Mutations in a helical minibinder directed at an HPt domain

A histidine, the residue that gives histidine phosphotransfer (HPt) domains their name, lies in the target site among aromatic, aliphatic and charged side chains. The target is an HPt domain-containing protein from Bacteroidota, and the binder is an 86-residue miniprotein. Nothing here comes from experiment: the structures and the effects on binding are all computed predictions.

Target sequence: MSLIDLTFLQGFTKGDNAKMKKYISMFLDIAPKSITDMEAMNQEKRYDELKVVAHSLKPQVSYMGIKHLETNIKEIELFAGSKTNTEQLAEKIAYFKTECTKACEELSSAASKL

Starting binder sequence: MEELERRLARLLRLKDRAERRFARIRRRLRRRLAEARAEGASEEAERRIDRLQDLLADRVLLIWQIYQQIIKVFREMRAVRKREAQ

Structure prediction before any mutation:
Amino acid sequence: MSLIDLTFLQGFTKGDNAKMKKYISMFLDIAPKSITDMEAMNQEKRYDELKVVAHSLKPQVSYMGIKHLETNIKEIELFAGSKTNTEQLAEKIAYFKTECTKACEELSSAASKL
Amino acid sequence: MEELERRLARLLRLKDRAERRFARIRRRLRRRLAEARAEGASEEAERRIDRLQDLLADRVLLIWQIYQQIIKVFREMRAVRKREAQ
């Protein structure tokens, strides 16, 4: 069962493999840095900044077709922005990290086959 | 720090504007695709859809670049706070 779905990316790039590789490469660069930032922001209780990073990840997971992370990242954004249920953020960020890392491995493999 | 905060505010405004335009373009594309499925795609309809797909791709790239700059600003702000805490 694939963790990713490249249908959306294929649509807006018109199947141009070079553009698809470029967008995938950008996500592979941004996602780990964003995860590190979210971890630090949560540990330091910088919830307004955490909200911004989580918000930025929502369209990115959607473009890469990582559907099972869409609810997870939306909850991180919501809890950070409202400053409610913040005791759950560490677990939700850890889930995002684990699953996004697996998805990035699939994305890297898919990009190499383009 | 104050300059980094101003830069962040500007980037957040640019992000919001880019995301709203992306949403408008995506809604137009969805509508045109639905029309093409229902009525068949003329050459004019296909060109219109193609232009919308190009506009959408441009916006995806722009939004990603803005996010990358925001993340860089957060890193710079953390570095400044760490030095000031010493």
């Amino acid at each position: 069962m694939s963790l990713i779905d490249l249908t959306f990316l294929q649509g807006f790039t018109k199947g141009d493999n070079a553009k698809m590789k470029k967008y995938i490469s950008m996500f592979l660069d941004i996602a780990p840095k964003s995860i590190t930032d979210m971890e630090a922001m949560n540990q330091e209780k910088r919830y307004d900044e955490l909200k911004v990073v989580a918000h930025s990840l929502k369209p990115q997971v959607s473009y890469m077709g990582i559907k099972h992370l869409e609810t997870n990242i939306k909850e991180i954004e919501l809890f950070a922005g409202s400053k409610t249920n913040t005791e759950q953020l560490a677990e939700k960020i850890a889930y995002f990290k684990t699953e996004c890392t697996k998805a990035c491995e699939e994305l890297s493999s898919a990009a190499s086959k383009l | 720090m104050e300059e980094l905060e101003r830069r962040l505010a500007r980037l957040l405004r640019l992000k919001d504007r880019a995301e709203r335009r992306f949403a408008r373009i995506r809604r137009r594309l969805r509508r045109r695709l639905a029309e093409a499925r229902a009525e068949g795609a003329s050459e004019e309809a296909e060109r219109r859809i193609d232009r919308l797909q190009d506009l959408l791709a441009d916006r995806v790239l722009l939004i990603w670049q803005i996010y990358q700059q925001i993340i860089k600003v957060f890193r710079e702000m953390r570095a400044v706070r760490k030095r000031e805490a010493q």

In the starting model, the binder's first helix touches target Phe8, Val52, His55 and Tyr63. Its second helix runs across the site, from target Phe12 and Lys14 at one end to Arg46 and Glu49 at the other. Every mutation is in the binder, and each trial is built on and compared with the running best, initially the starting design.

Trial 1. Arg32 to Ala is predicted to be neutral. This first-helix position has no lasting contact with the target as either residue, so shortening it removes no direct interaction. The running best is unchanged.

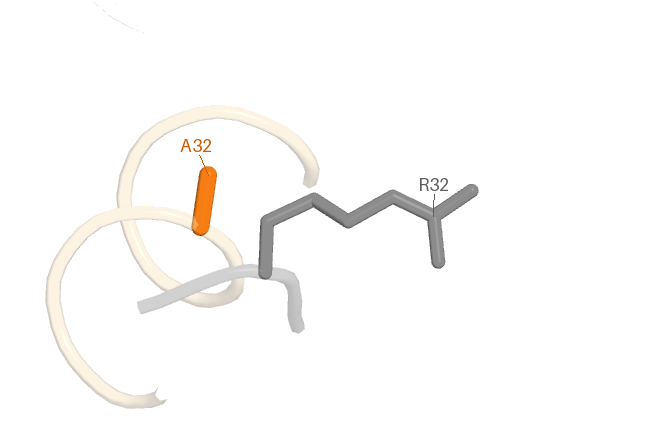
Arg32 to Ala, with no target residue near enough to draw; close-ups show the old side chain in gray, the new one in orange and target residues in blue. The close-ups each come from a single predicted structure, whose polar contacts are dashed; the text follows the consensus of the predictions, so the two can differ.

Trial 2. With Arg75 to Glu and Arg78 to His together, predicted affinity is about the same. Arg75 only grazes target Lys33 and Asp37, and Glu75 brings a negative charge near that aspartate. His78 gives up the salt bridge to target Asp37, but replaces a like-charge approach to target Arg46 with a hydrogen bond. Gains and losses may cancel, and neither mutation is kept.

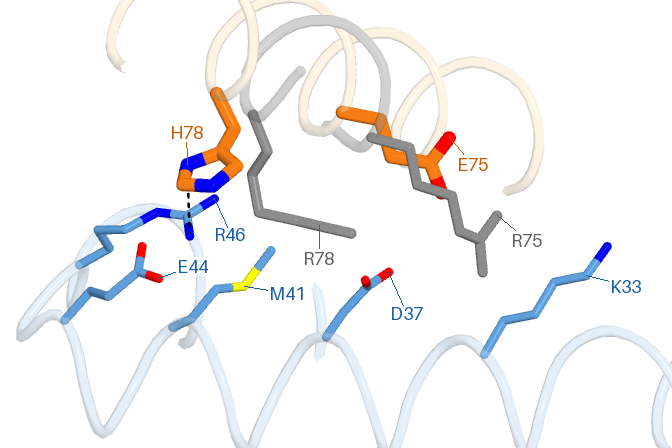
Arg75 to Glu and Arg78 to His, with target Lys33, Asp37, Met41, Glu44 and Arg46.

Trial 3. Lys72 to Glu leaves predicted binding essentially unchanged. Although it is on the second helix, neither side chain engages the target, which probably explains why a charge reversal is tolerated. Lys72 stays.

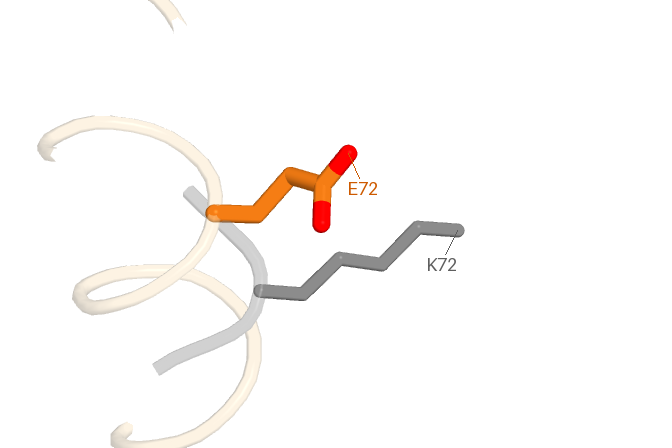
Lys72 to Glu, with no target residue within drawing range.

Trial 4. Gln68 to Pro is expected to bind about as well as the running best. The glutamine's faint contact with target Asp29 disappears, and small contacts come and go elsewhere. Proline usually strains a helix, so this result says little about its effect on folding. It is not retained.

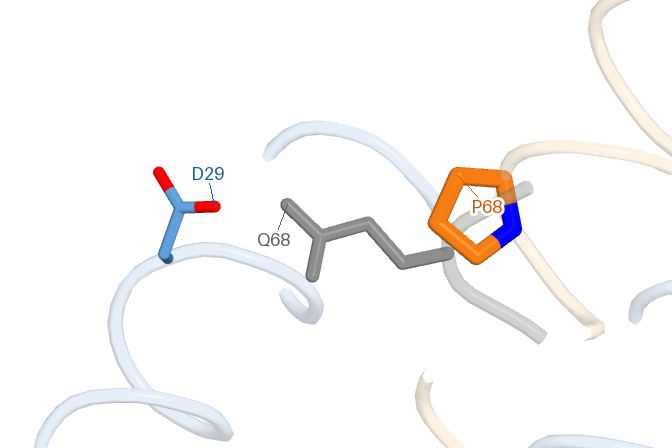
Gln68 to Pro, beside target Asp29.

Trial 5. For Arg75 to Asn, the predicted effect is neutral. The arginine brushes target Lys33 and Asp37, and the asparagine brushes only Asp37. Together with trial 2, this suggests that little depends on the charge at this peripheral position. Arg75 remains.

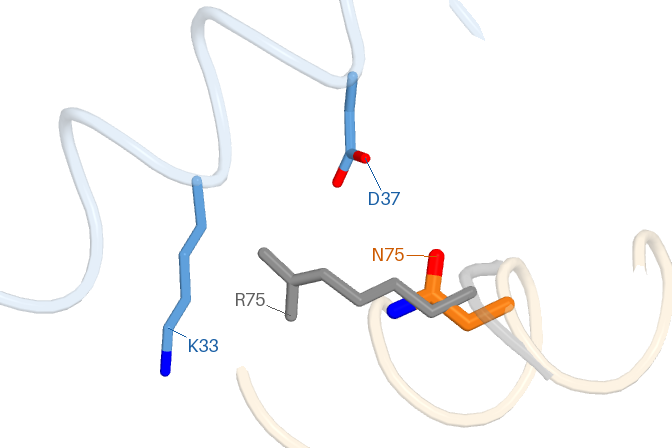
Arg75 to Asn, with target Lys33 and Asp37.

Trial 6. Ala18 to Ser makes no appreciable difference to predicted affinity. Neither small side chain holds a contact with the target, and the added hydroxyl finds no partner there. The starting design is still the running best.

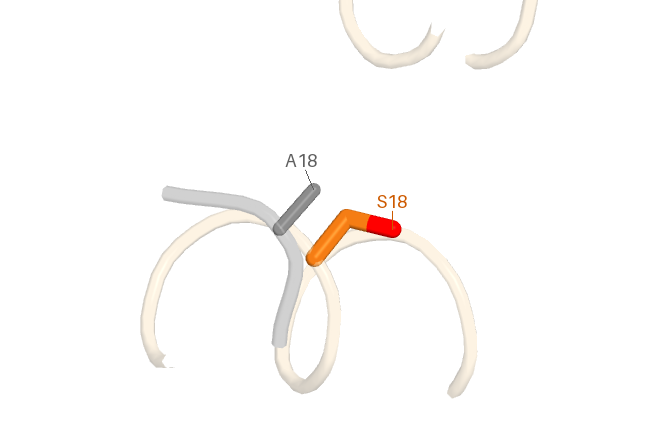
Ala18 to Ser, with no target residue close enough to show.

Trial 7. Glu19 to Arg with Phe74 to Trp is predicted to impair binding severely. In the running best, Glu19 hydrogen-bonds to target His55, and Phe74 sits against a largely nonpolar patch formed by target Met41, Glu49, Val52 and Val53. The variant cannot be placed reliably on the target, so its contacts are unknown. The indole may be too bulky, or the arginine may disturb the histidine contact; the pair cannot be separated and is discarded.

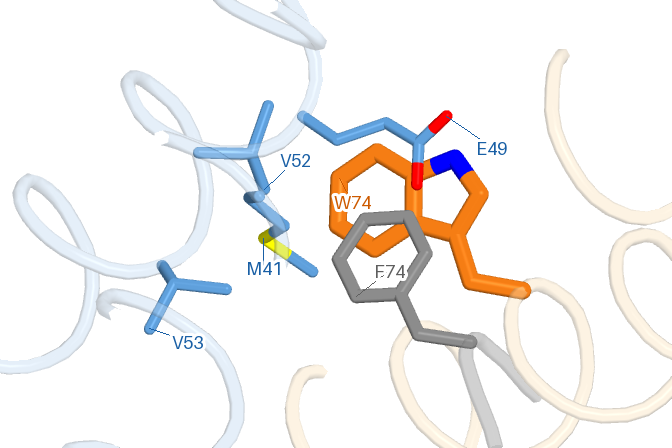
Phe74 to Trp, with target Met41, Glu49, Val52 and Val53.

Trial 8. When Gln68 to Trp is combined with Phe74 to Leu, predicted affinity is lower. Trp68 extends a marginal contact with target Asp29 into packing against Asp29, Ile30 and Lys33. Leu74 still meets target Met41 and Glu49 but no longer reaches Val52 or Val53, and binder Leu12 also leaves target Val52. Underfilling of the valine patch is a plausible cause, though the tryptophan could contribute. Both are dropped.

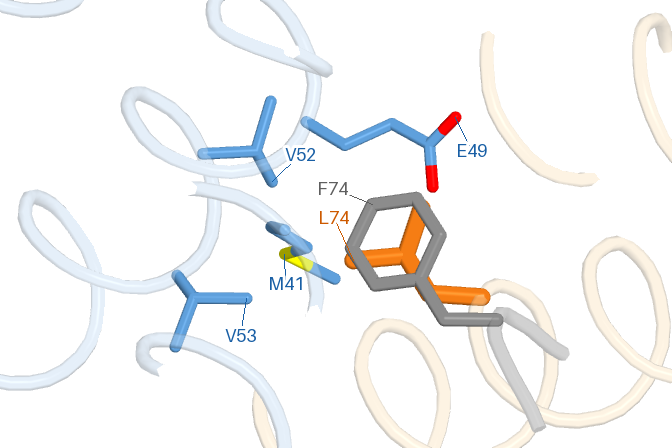
Phe74 to Leu, with target Met41, Glu49, Val52 and Val53.

Trial 9. The variant carrying Gln53 to Ser and Ile70 to Asp is expected to be a weaker binder. Both original residues make only light contact, Gln53 with target Gly11, Phe12 and Lys14, and Ile70 with target Val52. The variant's binding mode is uncertain. A carboxylate beside the nonpolar valine could be costly, but the serine cannot be ruled out, and neither is adopted.

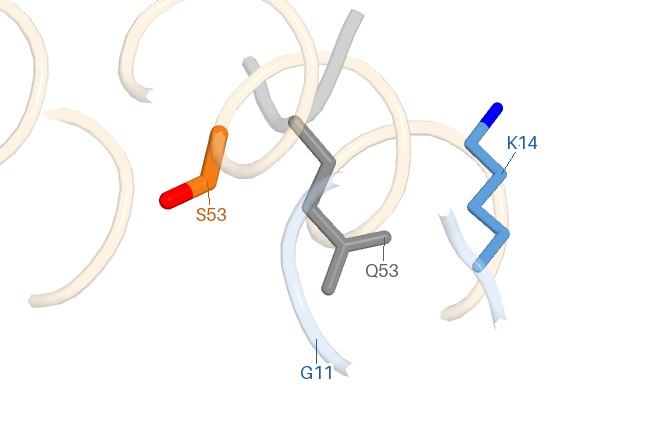
Gln53 to Ser, with the variant overlaid on the earlier design's pose near target Gly11 and Lys14.

Trial 10. Phe74 to Lys is predicted to be strongly deleterious. The ring that covers target Met41, Glu49, Val52 and Val53 gives way to a flexible, charged chain, and no dependable complex emerges. This single mutation isolates position 74. The patch appears to need nonpolar coverage, and the chance of pairing with target Glu49 does not seem to compensate. Phe74 is kept.

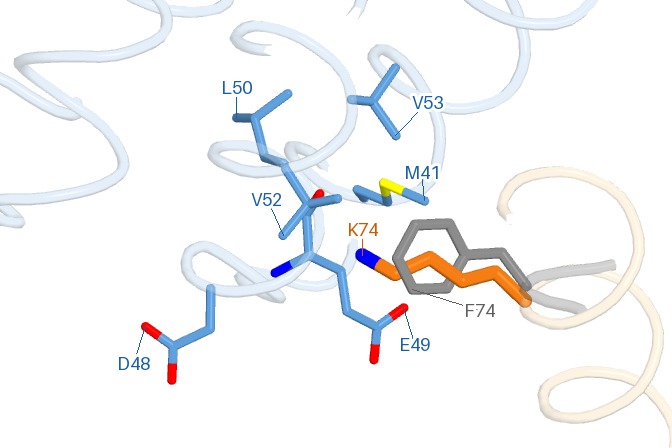
Phe74 to Lys, superposed on the earlier design's pose, with target Met41, Asp48, Glu49, Leu50, Val52 and Val53.

Trial 11. Predicted affinity holds level with Arg26 to Lys. The arginine lies against target Phe8, whereas the lysine keeps its charge but loses that contact. This packing therefore seems to contribute little. The running best does not change.

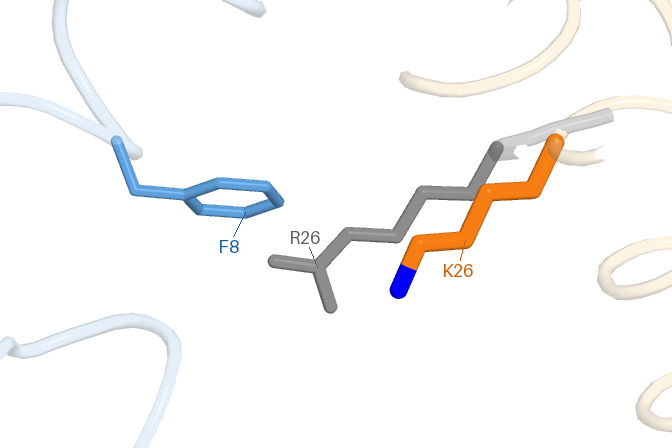
Arg26 to Lys, beside target Phe8.

Trial 12. Arg26 to Lys, now paired with Arg81 to Phe, is predicted to impair binding. Lys26 again loses target Phe8. Arg81 forms a salt bridge with target Glu49 while lying near the like-charged Arg46, and Phe81 engages neither. Since Lys26 alone is neutral, the loss probably comes from position 81, where an aromatic ring cannot replace the ion pair. The variant is set aside.

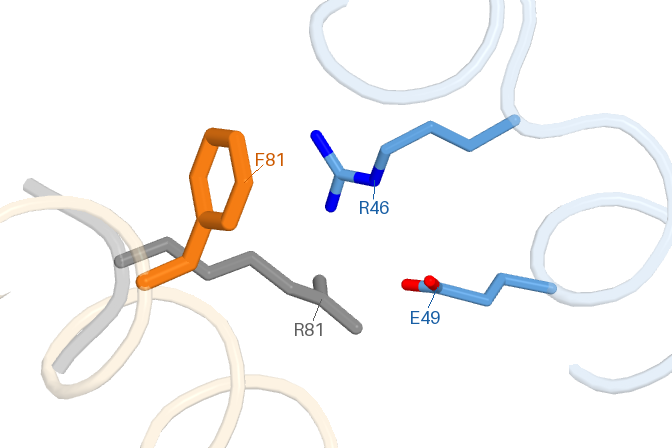
Arg81 to Phe, with target Arg46 and Glu49.

Trial 13. With Leu33 to Lys, predicted affinity is much higher. Neither residue at this first-helix position stays in contact with the target. Elsewhere, binder Asp50 gains packing against target Lys14, Gln53 hydrogen-bonds to the backbone of target Gly11, and Leu56 meets target Phe12. Binder Lys15 loses target His55, and Trp64 loses target Tyr63 and Met64. Similar shifts accompany the neutral trials 2 and 4, so the contacts do not explain the gain. Lys33 enters the running best.

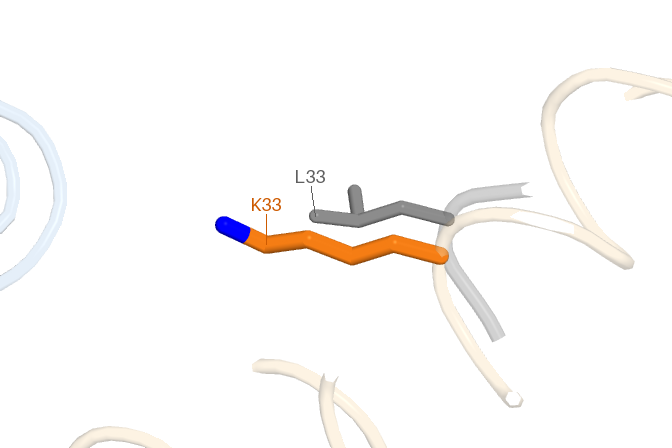
Leu33 to Lys, with no target residue near enough to appear.

Trial 14. Asp16 to Lys together with Phe22 to Glu is predicted to improve binding. Position 16 is out of contact before and after. At position 22, ring packing against target Tyr63 becomes a hydrogen bond, an interaction well suited to a carboxylate and a phenolic hydroxyl. Binder Lys15 also gains a hydrogen bond to target Ser56, while Tyr67 gains packing with target Ile30 and a hydrogen bond to Ser34. The credit cannot be divided, and both mutations are carried forward.

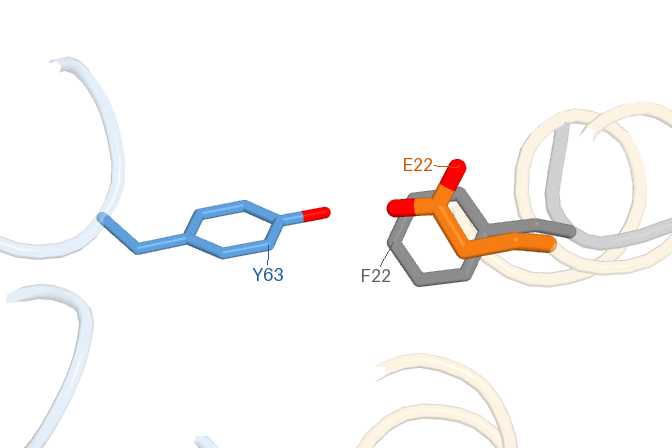
Phe22 to Glu, beside target Tyr63.

Trial 15. Asp54 to Asn and Ala57 to Met yield what is expected to be a stronger binder. The salt bridge from position 54 to target Lys14 becomes a hydrogen bond. Met57 preserves the alanine's contact with target Phe12 and its backbone hydrogen bond to Tyr23, and also reaches target Thr13 and Lys19. Binder Trp64 and Gln65 pick up target Ile30 and Met26, respectively, while Glu22 loses its bond to target Tyr63. Better filling by the long side chain may underlie the gain, although neither mutation is tested alone. Both join the running best.

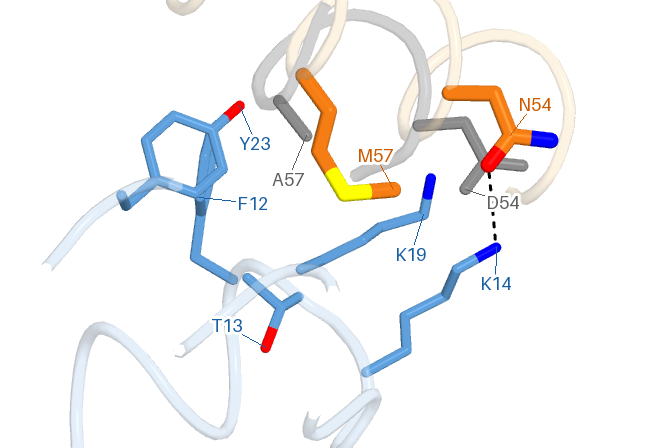
Asp54 to Asn and Ala57 to Met, with target Phe12, Thr13, Lys14, Lys19 and Tyr23.

Trial 16. The combination of Gln68 to Met and Arg81 to Glu is predicted to be deleterious. By now Gln68 hydrogen-bonds to target Asp29 and rests against Ile30; methionine keeps only the latter contact. Arg81 pairs with target Glu44 and lies beside Arg46. Glu81 inverts these relations, forming a salt bridge with Arg46 but approaching the like-charged Glu44. Binder Trp64, Gln65 and Arg78 also lose some packing. Either mutation could be responsible, and neither is kept.

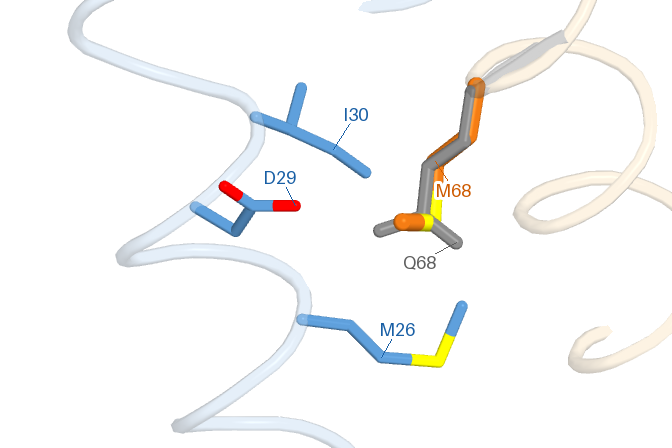
Gln68 to Met, with target Met26, Asp29 and Ile30.

Trial 17. Met57 to Gln with Gln68 to Leu has little net effect on predicted affinity. Gln57 loses target Thr13 but keeps the Phe12 packing and the backbone bond to Tyr23, and it adds hydrogen bonds to target Lys19 and the Phe12 backbone. A long polar residue thus seems able to stand in for methionine. Leu68 retains target Ile30 and loses the Asp29 bond, as Met68 does, which hints that Glu81 causes the decline in trial 16, unless Gln57 masks a cost here. The running best stands.

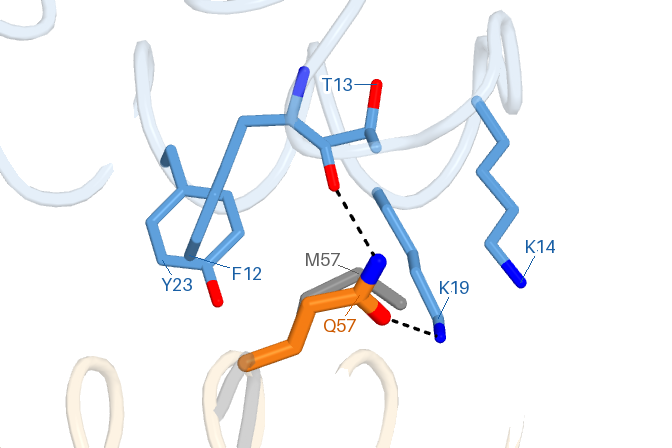
Met57 to Gln, with target Phe12, Thr13, Lys14, Lys19 and Tyr23.

Trial 18. For Arg26 to Lys plus Met57 to Ile, predicted affinity is lower. Arg26 now hydrogen-bonds to target Tyr63, and lysine does the same. Ile57 keeps only target Phe12, losing Thr13, Lys19 and the backbone bond to Tyr23, and binder Trp64, Gln65 and Ile71 each lose some packing. Given that Lys26 is neutral on the starting design, the shorter, beta-branched isoleucine is the likelier cause. The pair is not retained.

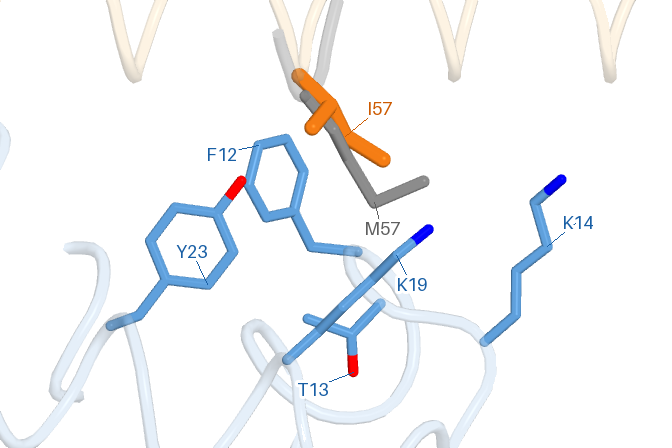
Met57 to Ile, with target Phe12, Thr13, Lys14, Lys19 and Tyr23.

Trial 19. Asn54 to Leu with Phe74 to Asn is expected to give a far weaker binder. Leucine cannot reproduce the hydrogen bond to target Lys14, and asparagine is small and polar for the patch around target Met41, Val52 and Val53. The modelled placement is too uncertain to assign new contacts. The result agrees with trial 10, though Leu54 may share in the loss, and both mutations are rejected.

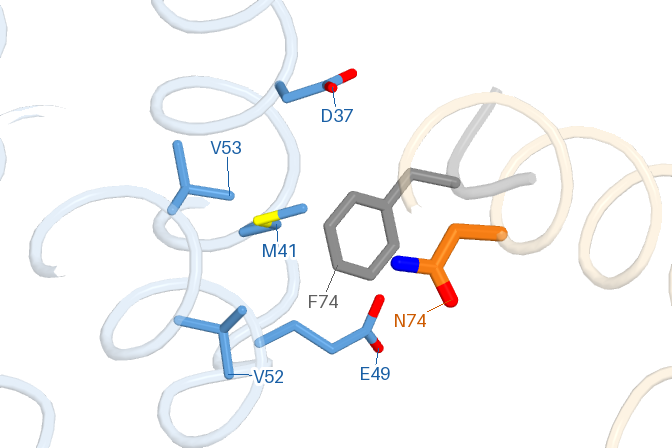
Phe74 to Asn, with target Asp37, Met41, Glu49, Val52 and Val53.

The overall best is the design from trial 15, which carries Asp16 to Lys, Phe22 to Glu, Leu33 to Lys, Asp54 to Asn and Ala57 to Met. Its predicted affinity is much higher than that of the starting design, and its interface is modelled with confidence.

Final binder sequence: MEELERRLARLLRLKKRAERREARIRRRLRRRKAEARAEGASEEAERRIDRLQNLLMDRVLLIWQIYQQIIKVFREMRAVRKREAQ

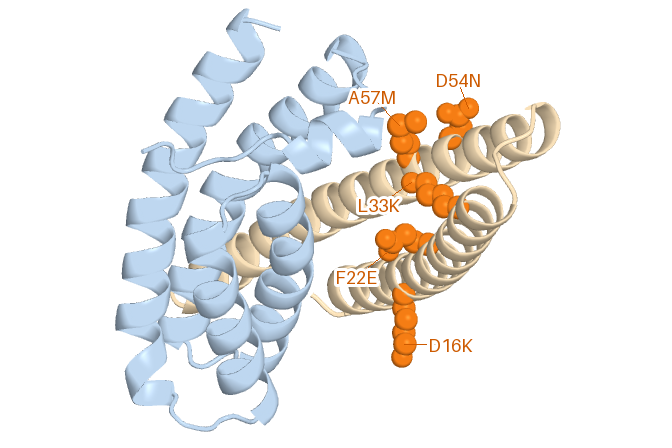
The final complex, with the target in pale blue, the binder in pale orange and the side chains that differ from the start as orange spheres.

Against this target, the predictions favor a helix that lays nonpolar side chains along the site, with polar partners at both ends. The clearest preference is for phenylalanine at binder position 74, over target Met41, Glu49, Val52 and Val53. Lysine there is strongly disfavored, and tryptophan, leucine and asparagine each appear only in paired mutations with lower predicted affinity. In the middle, binder Leu56, Val60, Leu61, Trp64, Tyr67 and Ile71 together cover target Phe12, Tyr23, Met26, Ile30, Tyr63 and Met64; their importance is inferred from the model, since none is mutated.

Near target Phe12 and Lys19, the predictions favor a long side chain without beta-branching at binder position 57, either methionine or glutamine, over isoleucine. Binder Asp50 and Asn54 supply polar partners for target Lys14. At the other end, arginine is favored at binder position 81, within reach of target Glu44 or Glu49, while phenylalanine and glutamate both accompany predicted losses. Aspartate at binder position 70, beside target Val52, also warrants caution. On the first helix, the favored design has lysine at position 33 and the Lys16 and Glu22 pair, although none of these holds a target contact in the final model.